# Nanobody design review: ribosomal silencing factor RsfS

The target is ribosomal silencing factor RsfS from Bacillota.

Target sequence: MKETIDAQVKGILETLYDKKALNILAIPVGDKTVLADWFIVCSGRATPQVKALCDELEDKAAGFGLTLRRREGYAEARWIVLDYGDILVHIFHPEERQYYNMEHLWDTDNGTIRYSEQRDAELR

Starting nanobody (VHH), numbered sequentially along the chain: QVQLVESGGGLVQPGGRLRLSCAASGFTYDIIFMQWYRQSPGTERELVAAILFPTGFTDYGDSVKGRFTISRDNAKTTVYLEMNSLKPEDTATYYCSAIHKLSDYWGRGTQVTVSS

A model of the two together, with the target as the first chain:
Amino acid sequence: MKETIDAQVKGILETLYDKKALNILAIPVGDKTVLADWFIVCSGRATPQVKALCDELEDKAAGFGLTLRRREGYAEARWIVLDYGDILVHIFHPEERQYYNMEHLWDTDNGTIRYSEQRDAELR
Amino acid sequence: QVQLVESGGGLVQPGGRLRLSCAASGFTYDIIFMQWYRQSPGTERELVAAILFPTGFTDYGDSVKGRFTISRDNAKTTVYLEMNSLKPEDTATYYCSAIHKLSDYWGRGTQVTVSS
């Protein structure tokens, strides 16, 4: 099964949202780095949830046509990176996310999807 | 007061090896990641390698994959580009850039020339 990158990004965002990830963003970074076309950024409330988000996404990713190339940071679960090729998923503990403030740097008005805000507004 | 200083460039024969360094100083926050770019006269700048600092995650442009290695020291103040099996096509000015918080920063570049 092969899906477009927008559908793959959306599938990741939905998986994270349904598993109660916090502050979910999708940031287009393809013109900024060789690392990926998209960074997806979210938080878990504590290290057990950070691991659980990672595990859930790994379980669902094949359904979106994604193959995991690399995983980093799982043992400490303060910043996990999942490499799906054109998409890197960043799952943070809140302290690490605040410290690095990654979304502020990359979110410069170039198509960032603020998914938690979108979905929360839809439920109102 | 943020400074990036590249060094290690030079003239080398095809098949040779060089190690470039990029020393970073003056940052008030931890660097998120650093990248190497290169540019030959009359061409657009090419992304060569990137390293994501807290996790050590690396990736490379297709033209150098398998030949170049980006790495960092444990103090996170210096990034290296180890360049093996050099080709004339690798001739360029090599720049490092650092990205943290709200800004990207650039060094002045170091020249690499691969020629007989």

Every structure and outcome here is a computed prediction, and none has been measured.

## CDR2 at the target's strands and Leu35

Round 1 changes the binder's alanine 50 to glutamine. Think of this mutation as a large downgrade to predicted binding. Ala50 rests against the target's Leu35, and with glutamine there the binder cannot be placed reliably. A longer, polar side chain probably fits poorly against that leucine.

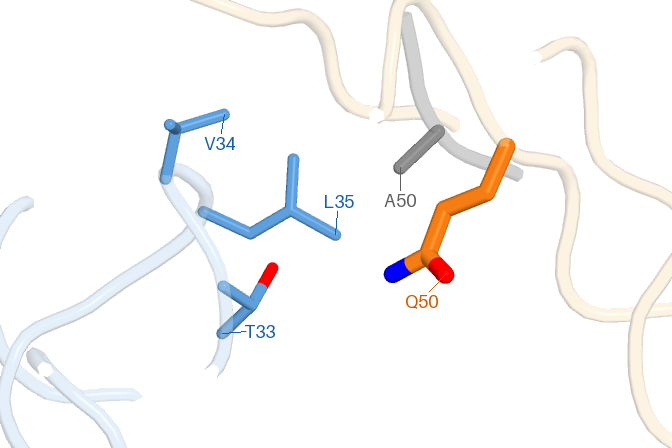
Alanine 50 (gray) to glutamine (orange), with the target's Thr33, Val34 and Leu35 in blue. The close-ups each come from a single predicted structure, whose polar contacts are dashed; some don't hold up in repeat predictions, and the text doesn't count them.

In round 2, changing leucine 52 to valine makes predicted binding much weaker. The binder's Leu52 lies against the target's Trp79, while the valine variant has no dependable modelled position. Valine is also hydrophobic but is a carbon shorter, so it may fail to reach the ring.

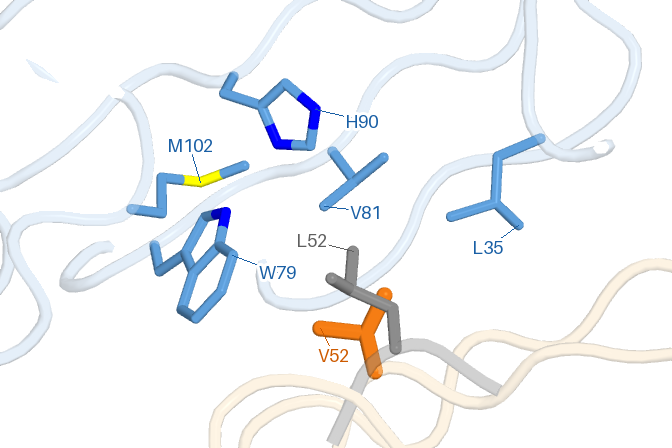
Leucine 52 to valine, among target residues including Leu35, Trp79 and Val81.

Round 3 takes phenylalanine 57 to aspartate. With it in place, the binder is predicted to fall far short of the running best, still the starting design. Phe57 covers the target's Arg70, Glu72, Asp83 and Leu88, and the variant's contacts are uncertain. Aspartate likely gives up that packing while bringing negative charge close to the acidic residues.

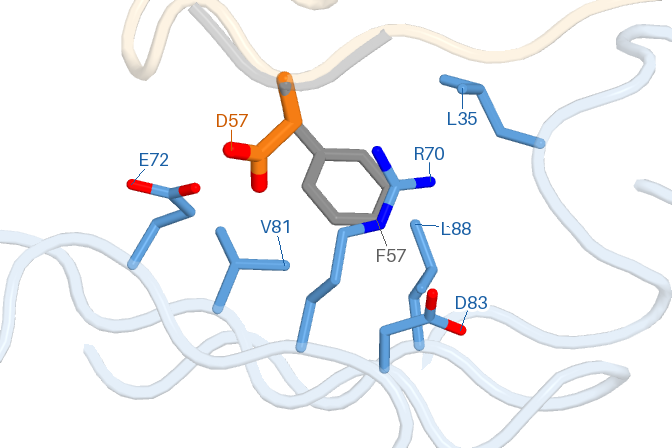
Phenylalanine 57 to aspartate, overlaid on the earlier design's pose, near the target's Arg70, Glu72, Asp83 and Leu88.

## CDR3 at the target's Asn101

Where round 4 changes lysine 101 to alanine, the binder's predicted affinity slips. Lys101 leans on the target's Asn101, and the alanine variant yields no trustworthy complex. A methyl group may be too short to reach this loop.

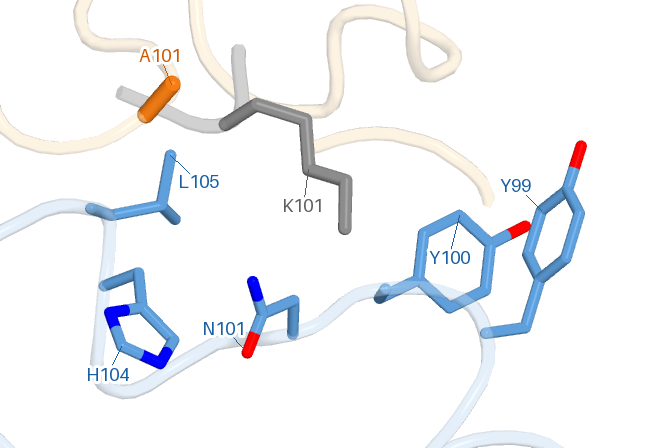
Lysine 101 to alanine, near the target's Tyr100, Asn101 and His104.

## CDR2 at the target's Arg69 and Arg70

Modelled binding deteriorates after round 5 changes aspartate 59 to tyrosine. The binder's Asp59 forms a salt bridge with the target's Arg69 and touches Val34 and Leu35. The variant's placement is unclear, so the lost charge and the added bulk are both plausible causes.

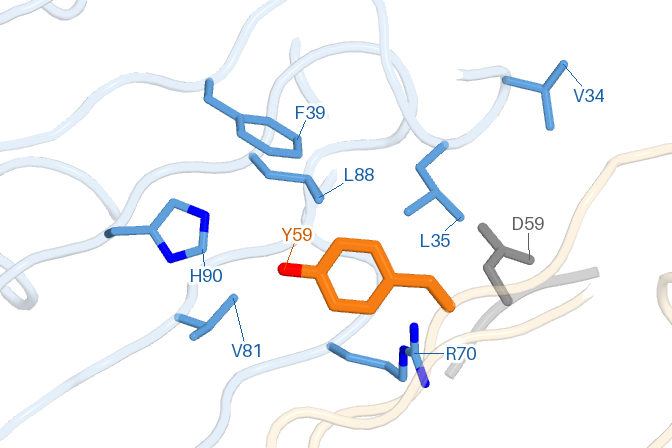
Aspartate 59 to tyrosine, with target residues including Val34, Leu35 and Arg70.

If you change threonine 58 to methionine, as round 6 does, predicted binding goes up. Both residues hydrogen-bond to the target's Arg70 through their own backbone, so the contacts do not explain the gain. Met58 is carried forward in the running best.

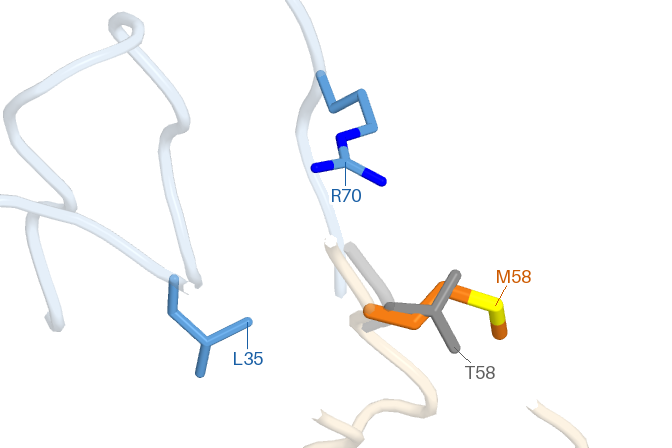
Threonine 58 to methionine, beside the target's Leu35 and Arg70.

Round 7 changes phenylalanine 57 to tryptophan, which amounts to a large downgrade in computed binding. In the running best, Phe57 sits among the target's Leu35, Arg70, Val81, Asp83 and Leu88. The tryptophan variant finds no convincing arrangement, perhaps because its rigid double ring is too large for the site.

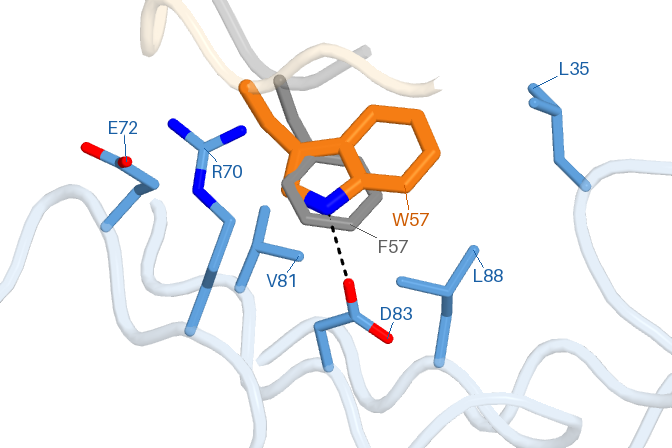
Phenylalanine 57 to tryptophan, near the target's Arg70, Val81, Asp83 and Leu88.

In round 8, changing phenylalanine 57 to methionine makes predicted binding stronger. Met57 keeps the target's Arg70, Val81, Asp83 and Leu88 as neighbours and trades Leu35 for Glu72. Elsewhere, the binder's Thr55 shifts from the target's Trp79 to Glu72, its Lys101 gains contact with Asn101, and its Leu102 leaves His104. A flexible, uncharged chain may follow this mixed surface better than a ring or a short acid. Met57 joins Met58 in the running best.

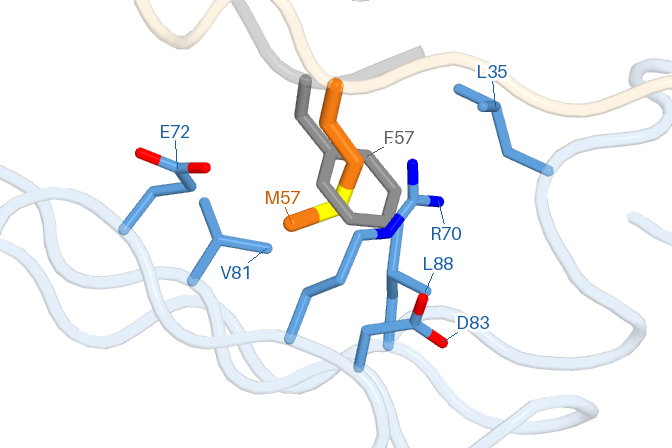
Phenylalanine 57 to methionine, with the target's Arg70, Glu72, Val81, Asp83 and Leu88.

## CDR3 along the target's Tyr100 to Leu105

Round 9 takes serine 103 to asparagine. With it in place, the binder is predicted to roughly match the running best, and the mutation is not kept. Either residue only grazes the target's Leu105, which may be why swapping one small polar side chain for another matters little.

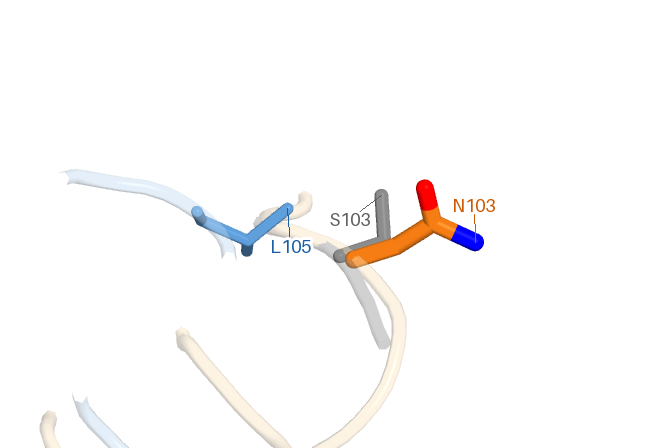
Serine 103 to asparagine, beside the target's Leu105.

Where round 10 changes lysine 101 to arginine, predicted affinity is essentially preserved. The side chain's contact moves from the target's Asn101 to Tyr100. Taken with the alanine result, this suggests that length or positive charge is useful here. The running best retains lysine.

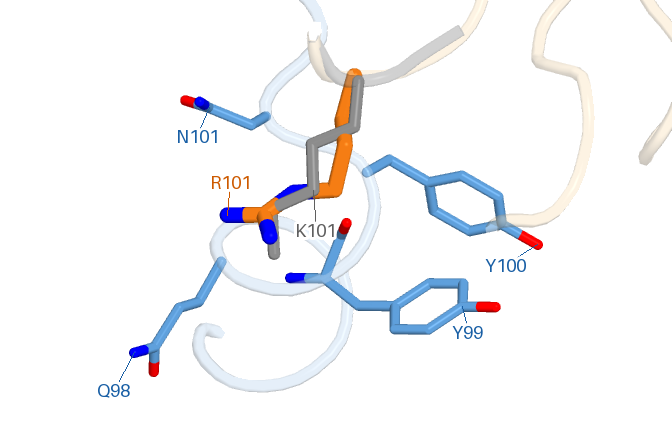
Lysine 101 to arginine, with the target's Gln98, Tyr99, Tyr100 and Asn101.

## CDR2 between the target's Trp79 and Tyr100

Computed binding deteriorates after round 11 changes proline 54 to glutamate. The binder's Pro54 touches both Trp79 and Tyr100 of the target. Glutamate keeps only Trp79, although the binder's Phe33 gains contact with the target's Thr33. A charged, mobile side chain probably suits these aromatic rings less well than compact proline.

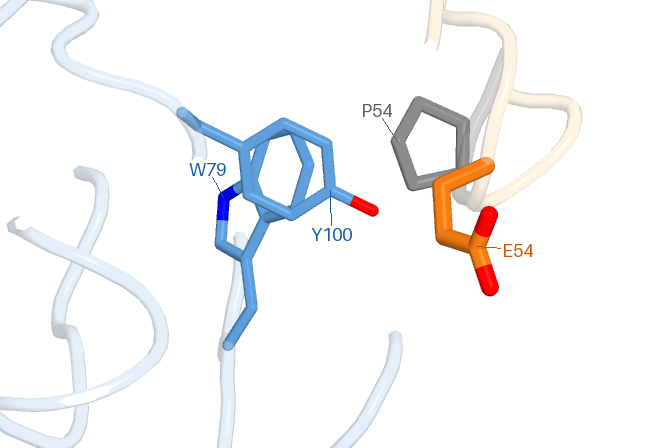
Proline 54 to glutamate, beside the target's Trp79 and Tyr100.

## The CDR3 edge of the interface

If you change aspartate 104 to leucine, as in round 12, predicted binding goes down sharply. The binder's Asp104 merely brushes the target's Leu105, yet the variant cannot be positioned with any certainty. So slight a contact does not explain the loss, and the aspartate may instead help shape CDR3.

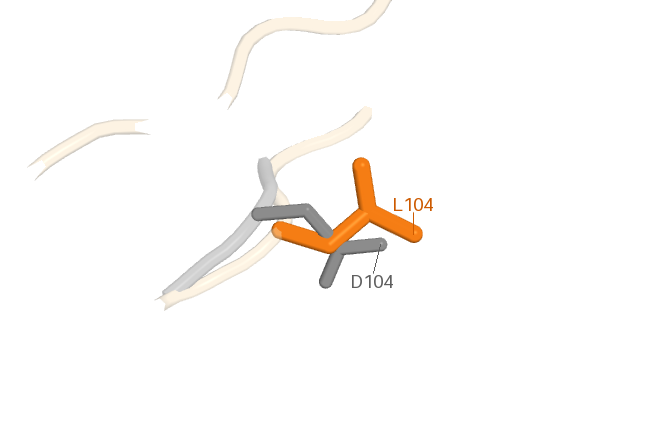
Aspartate 104 to leucine, overlaid on the earlier design's pose, with no target residue near enough to draw.

## CDR2 and CDR1 around the target's Trp79

Round 13 changes leucine 52 to isoleucine. Think of this mutation as a large upgrade to predicted binding. Ile52 keeps the contact with the target's Trp79 and also reaches Leu35. The binder's Phe33 gains the target's Met102, its Thr55 returns from Glu72 to Trp79, and its Asp59 loses Val34.

Isoleucine is the same size as leucine but branches nearer the backbone. Valine shares that branching and fares badly, albeit in the starting design, so the site seems to reward this shape only with enough length. Ile52 is carried forward with Met57 and Met58.

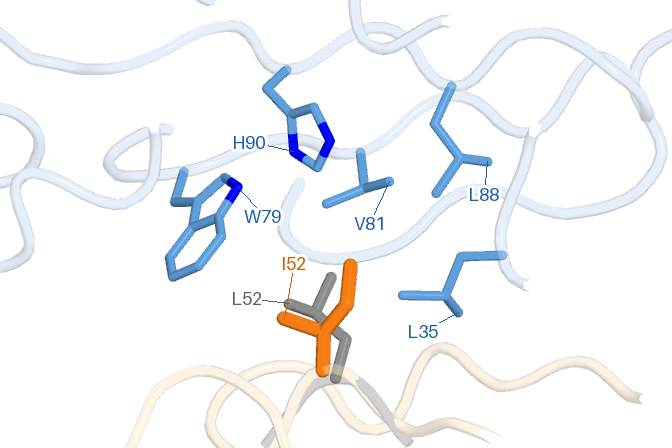
Leucine 52 to isoleucine, among the target's Leu35, Trp79, Val81, Leu88 and His90.

In round 14, changing isoleucine 32 to methionine in CDR1 makes modelled binding weaker. Met32 retains the target's Tyr100 and Met102 and adds Leu105. The binder also gains a backbone hydrogen bond from Asp30 to the target's Tyr99, and contacts from Asp59 to Val34 and Ile99 to Leu105, while its Thr55 loses Trp79. The added contacts bring no net benefit, perhaps because the stiffer isoleucine fits more snugly.

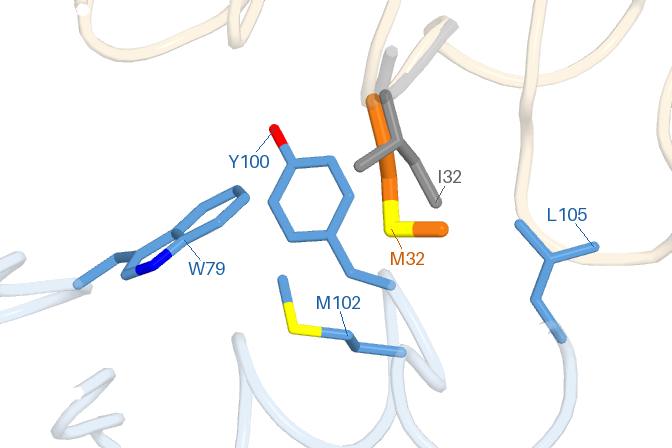
Isoleucine 32 to methionine, with the target's Trp79, Tyr100, Met102 and Leu105.

Round 15 takes proline 54 to leucine in CDR2. With it in place, the binder is predicted to underperform the running best by a wide margin. Leucine still touches the target's Trp79 and Tyr100. The binder's Thr55 moves from Trp79 to Glu72, its Asp59 regains Val34, and its Lys101 hydrogen-bonds to the backbone of the target's Tyr99. These shifts hardly account for the loss. Since glutamate also does worse, proline's ring may be holding the loop in shape.

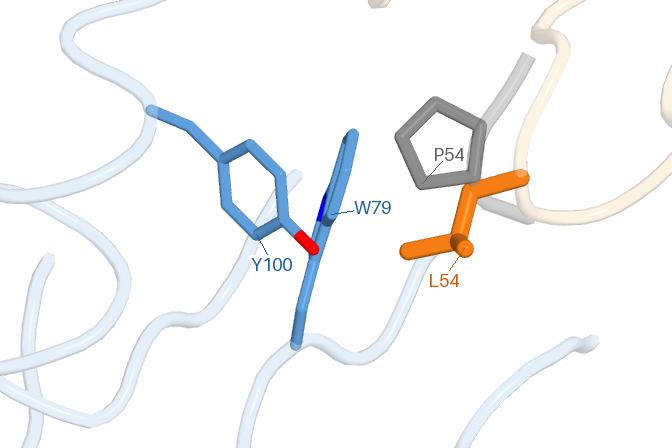
Proline 54 to leucine, beside the target's Trp79 and Tyr100.

Where round 16 changes isoleucine 32 to leucine, computed affinity drops. Leu32 adds the target's Trp79 to the existing Tyr100 and Met102 contacts, and the binder's Ile99 picks up the target's Leu105. As with methionine, touching more of the target does not help, which suggests that isoleucine's shape matters here.

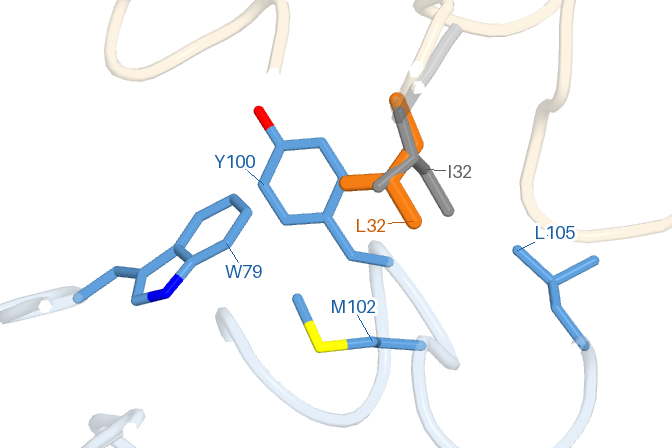
Isoleucine 32 to leucine, with the target's Trp79, Tyr100, Met102 and Leu105.

## CDR1 at the target's Trp106 and Tyr99

Predicted binding deteriorates severely after round 17 changes phenylalanine 33 to proline. The binder's Phe33 nestles among the target's Leu35, Phe39, Met102 and Trp106, whereas the variant has no well-defined binding mode. Proline likely leaves this hydrophobic patch uncovered and may also distort the backbone.

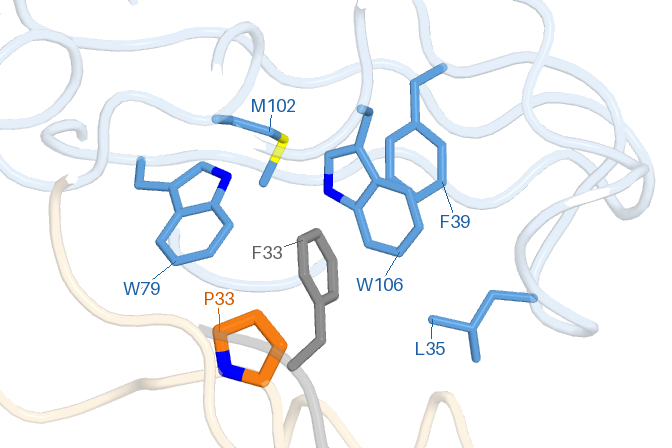
Phenylalanine 33 to proline, among the target's Leu35, Phe39, Trp79, Met102 and Trp106.

If you change aspartate 30 to glycine, as in round 18, expected binding goes down steeply. The binder's Asp30 both hydrogen-bonds to and rests against the target's Tyr99, while glycine offers only a backbone hydrogen bond. New contacts from the binder's Phe33 and Leu102 to the target's Leu105 and His104, respectively, do not compensate. The missing side chain and a looser loop may both contribute.

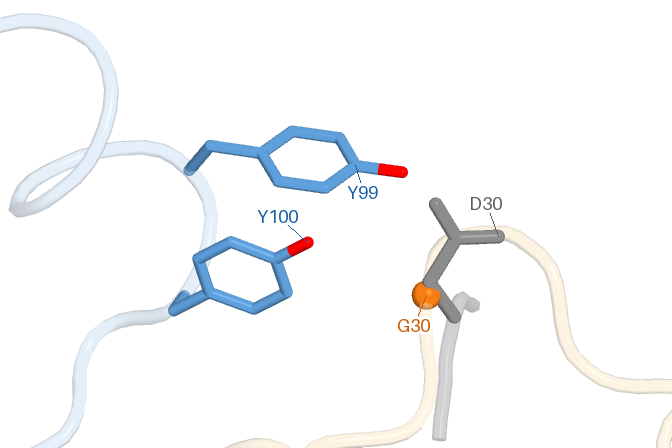
Aspartate 30 to glycine, beside the target's Tyr99 and Tyr100.

## The interface as a whole

The best design carries three CDR2 mutations: leucine 52 to isoleucine, phenylalanine 57 to methionine and threonine 58 to methionine. It is predicted to bind far better than the starting design, and its interface is modelled with confidence.

Final sequence: QVQLVESGGGLVQPGGRLRLSCAASGFTYDIIFMQWYRQSPGTERELVAAIIFPTGMMDYGDSVKGRFTISRDNAKTTVYLEMNSLKPEDTATYYCSAIHKLSDYWGRGTQVTVSS

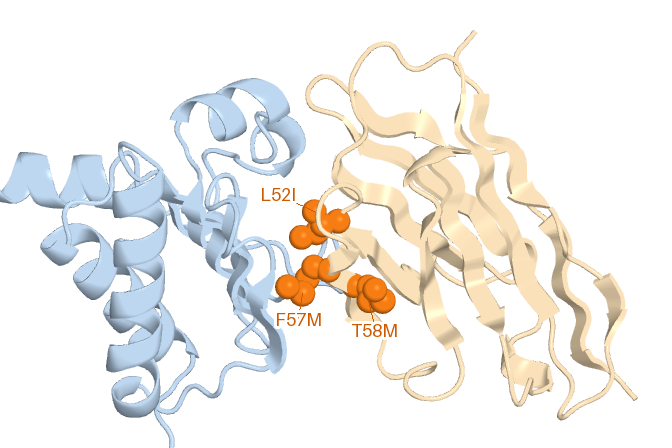
The final complex, with the target in pale blue, the binder in pale orange and the side chains that differ from the start as orange spheres.

The predictions favor a binder that covers the target's hydrophobic surface around Leu35, Trp79, Tyr100 and Met102 with closely fitted side chains: isoleucine at 32 and 52, phenylalanine at 33, a small alanine at 50 and proline at 54. Flexible, uncharged methionine is preferred at 57, where the target mixes charged and nonpolar residues. It is also preferred at 58, for reasons the contacts leave open.

Around that core, the predictions favor keeping the binder's Asp30 against the target's Tyr99, its Asp59 paired with Arg69, and a long basic residue at 101. Binder position 103 accepts serine or asparagine, while Asp104 is worth keeping despite its marginal contact. The binder's Gln35 and framework Leu47 meet the target's loop at Lys32 and Thr33, and its Thr55 and Ile99 meet Trp79 and Trp106, respectively, but these positions remain untested.

The predictions argue against a long polar residue at 50, a shorter chain at 52, an acid or a larger ring at 57, glycine at 30 and proline at 33. They also caution against replacing Ile32 or Pro54 simply to add contacts, since this target appears to reward side-chain shape more than extra reach.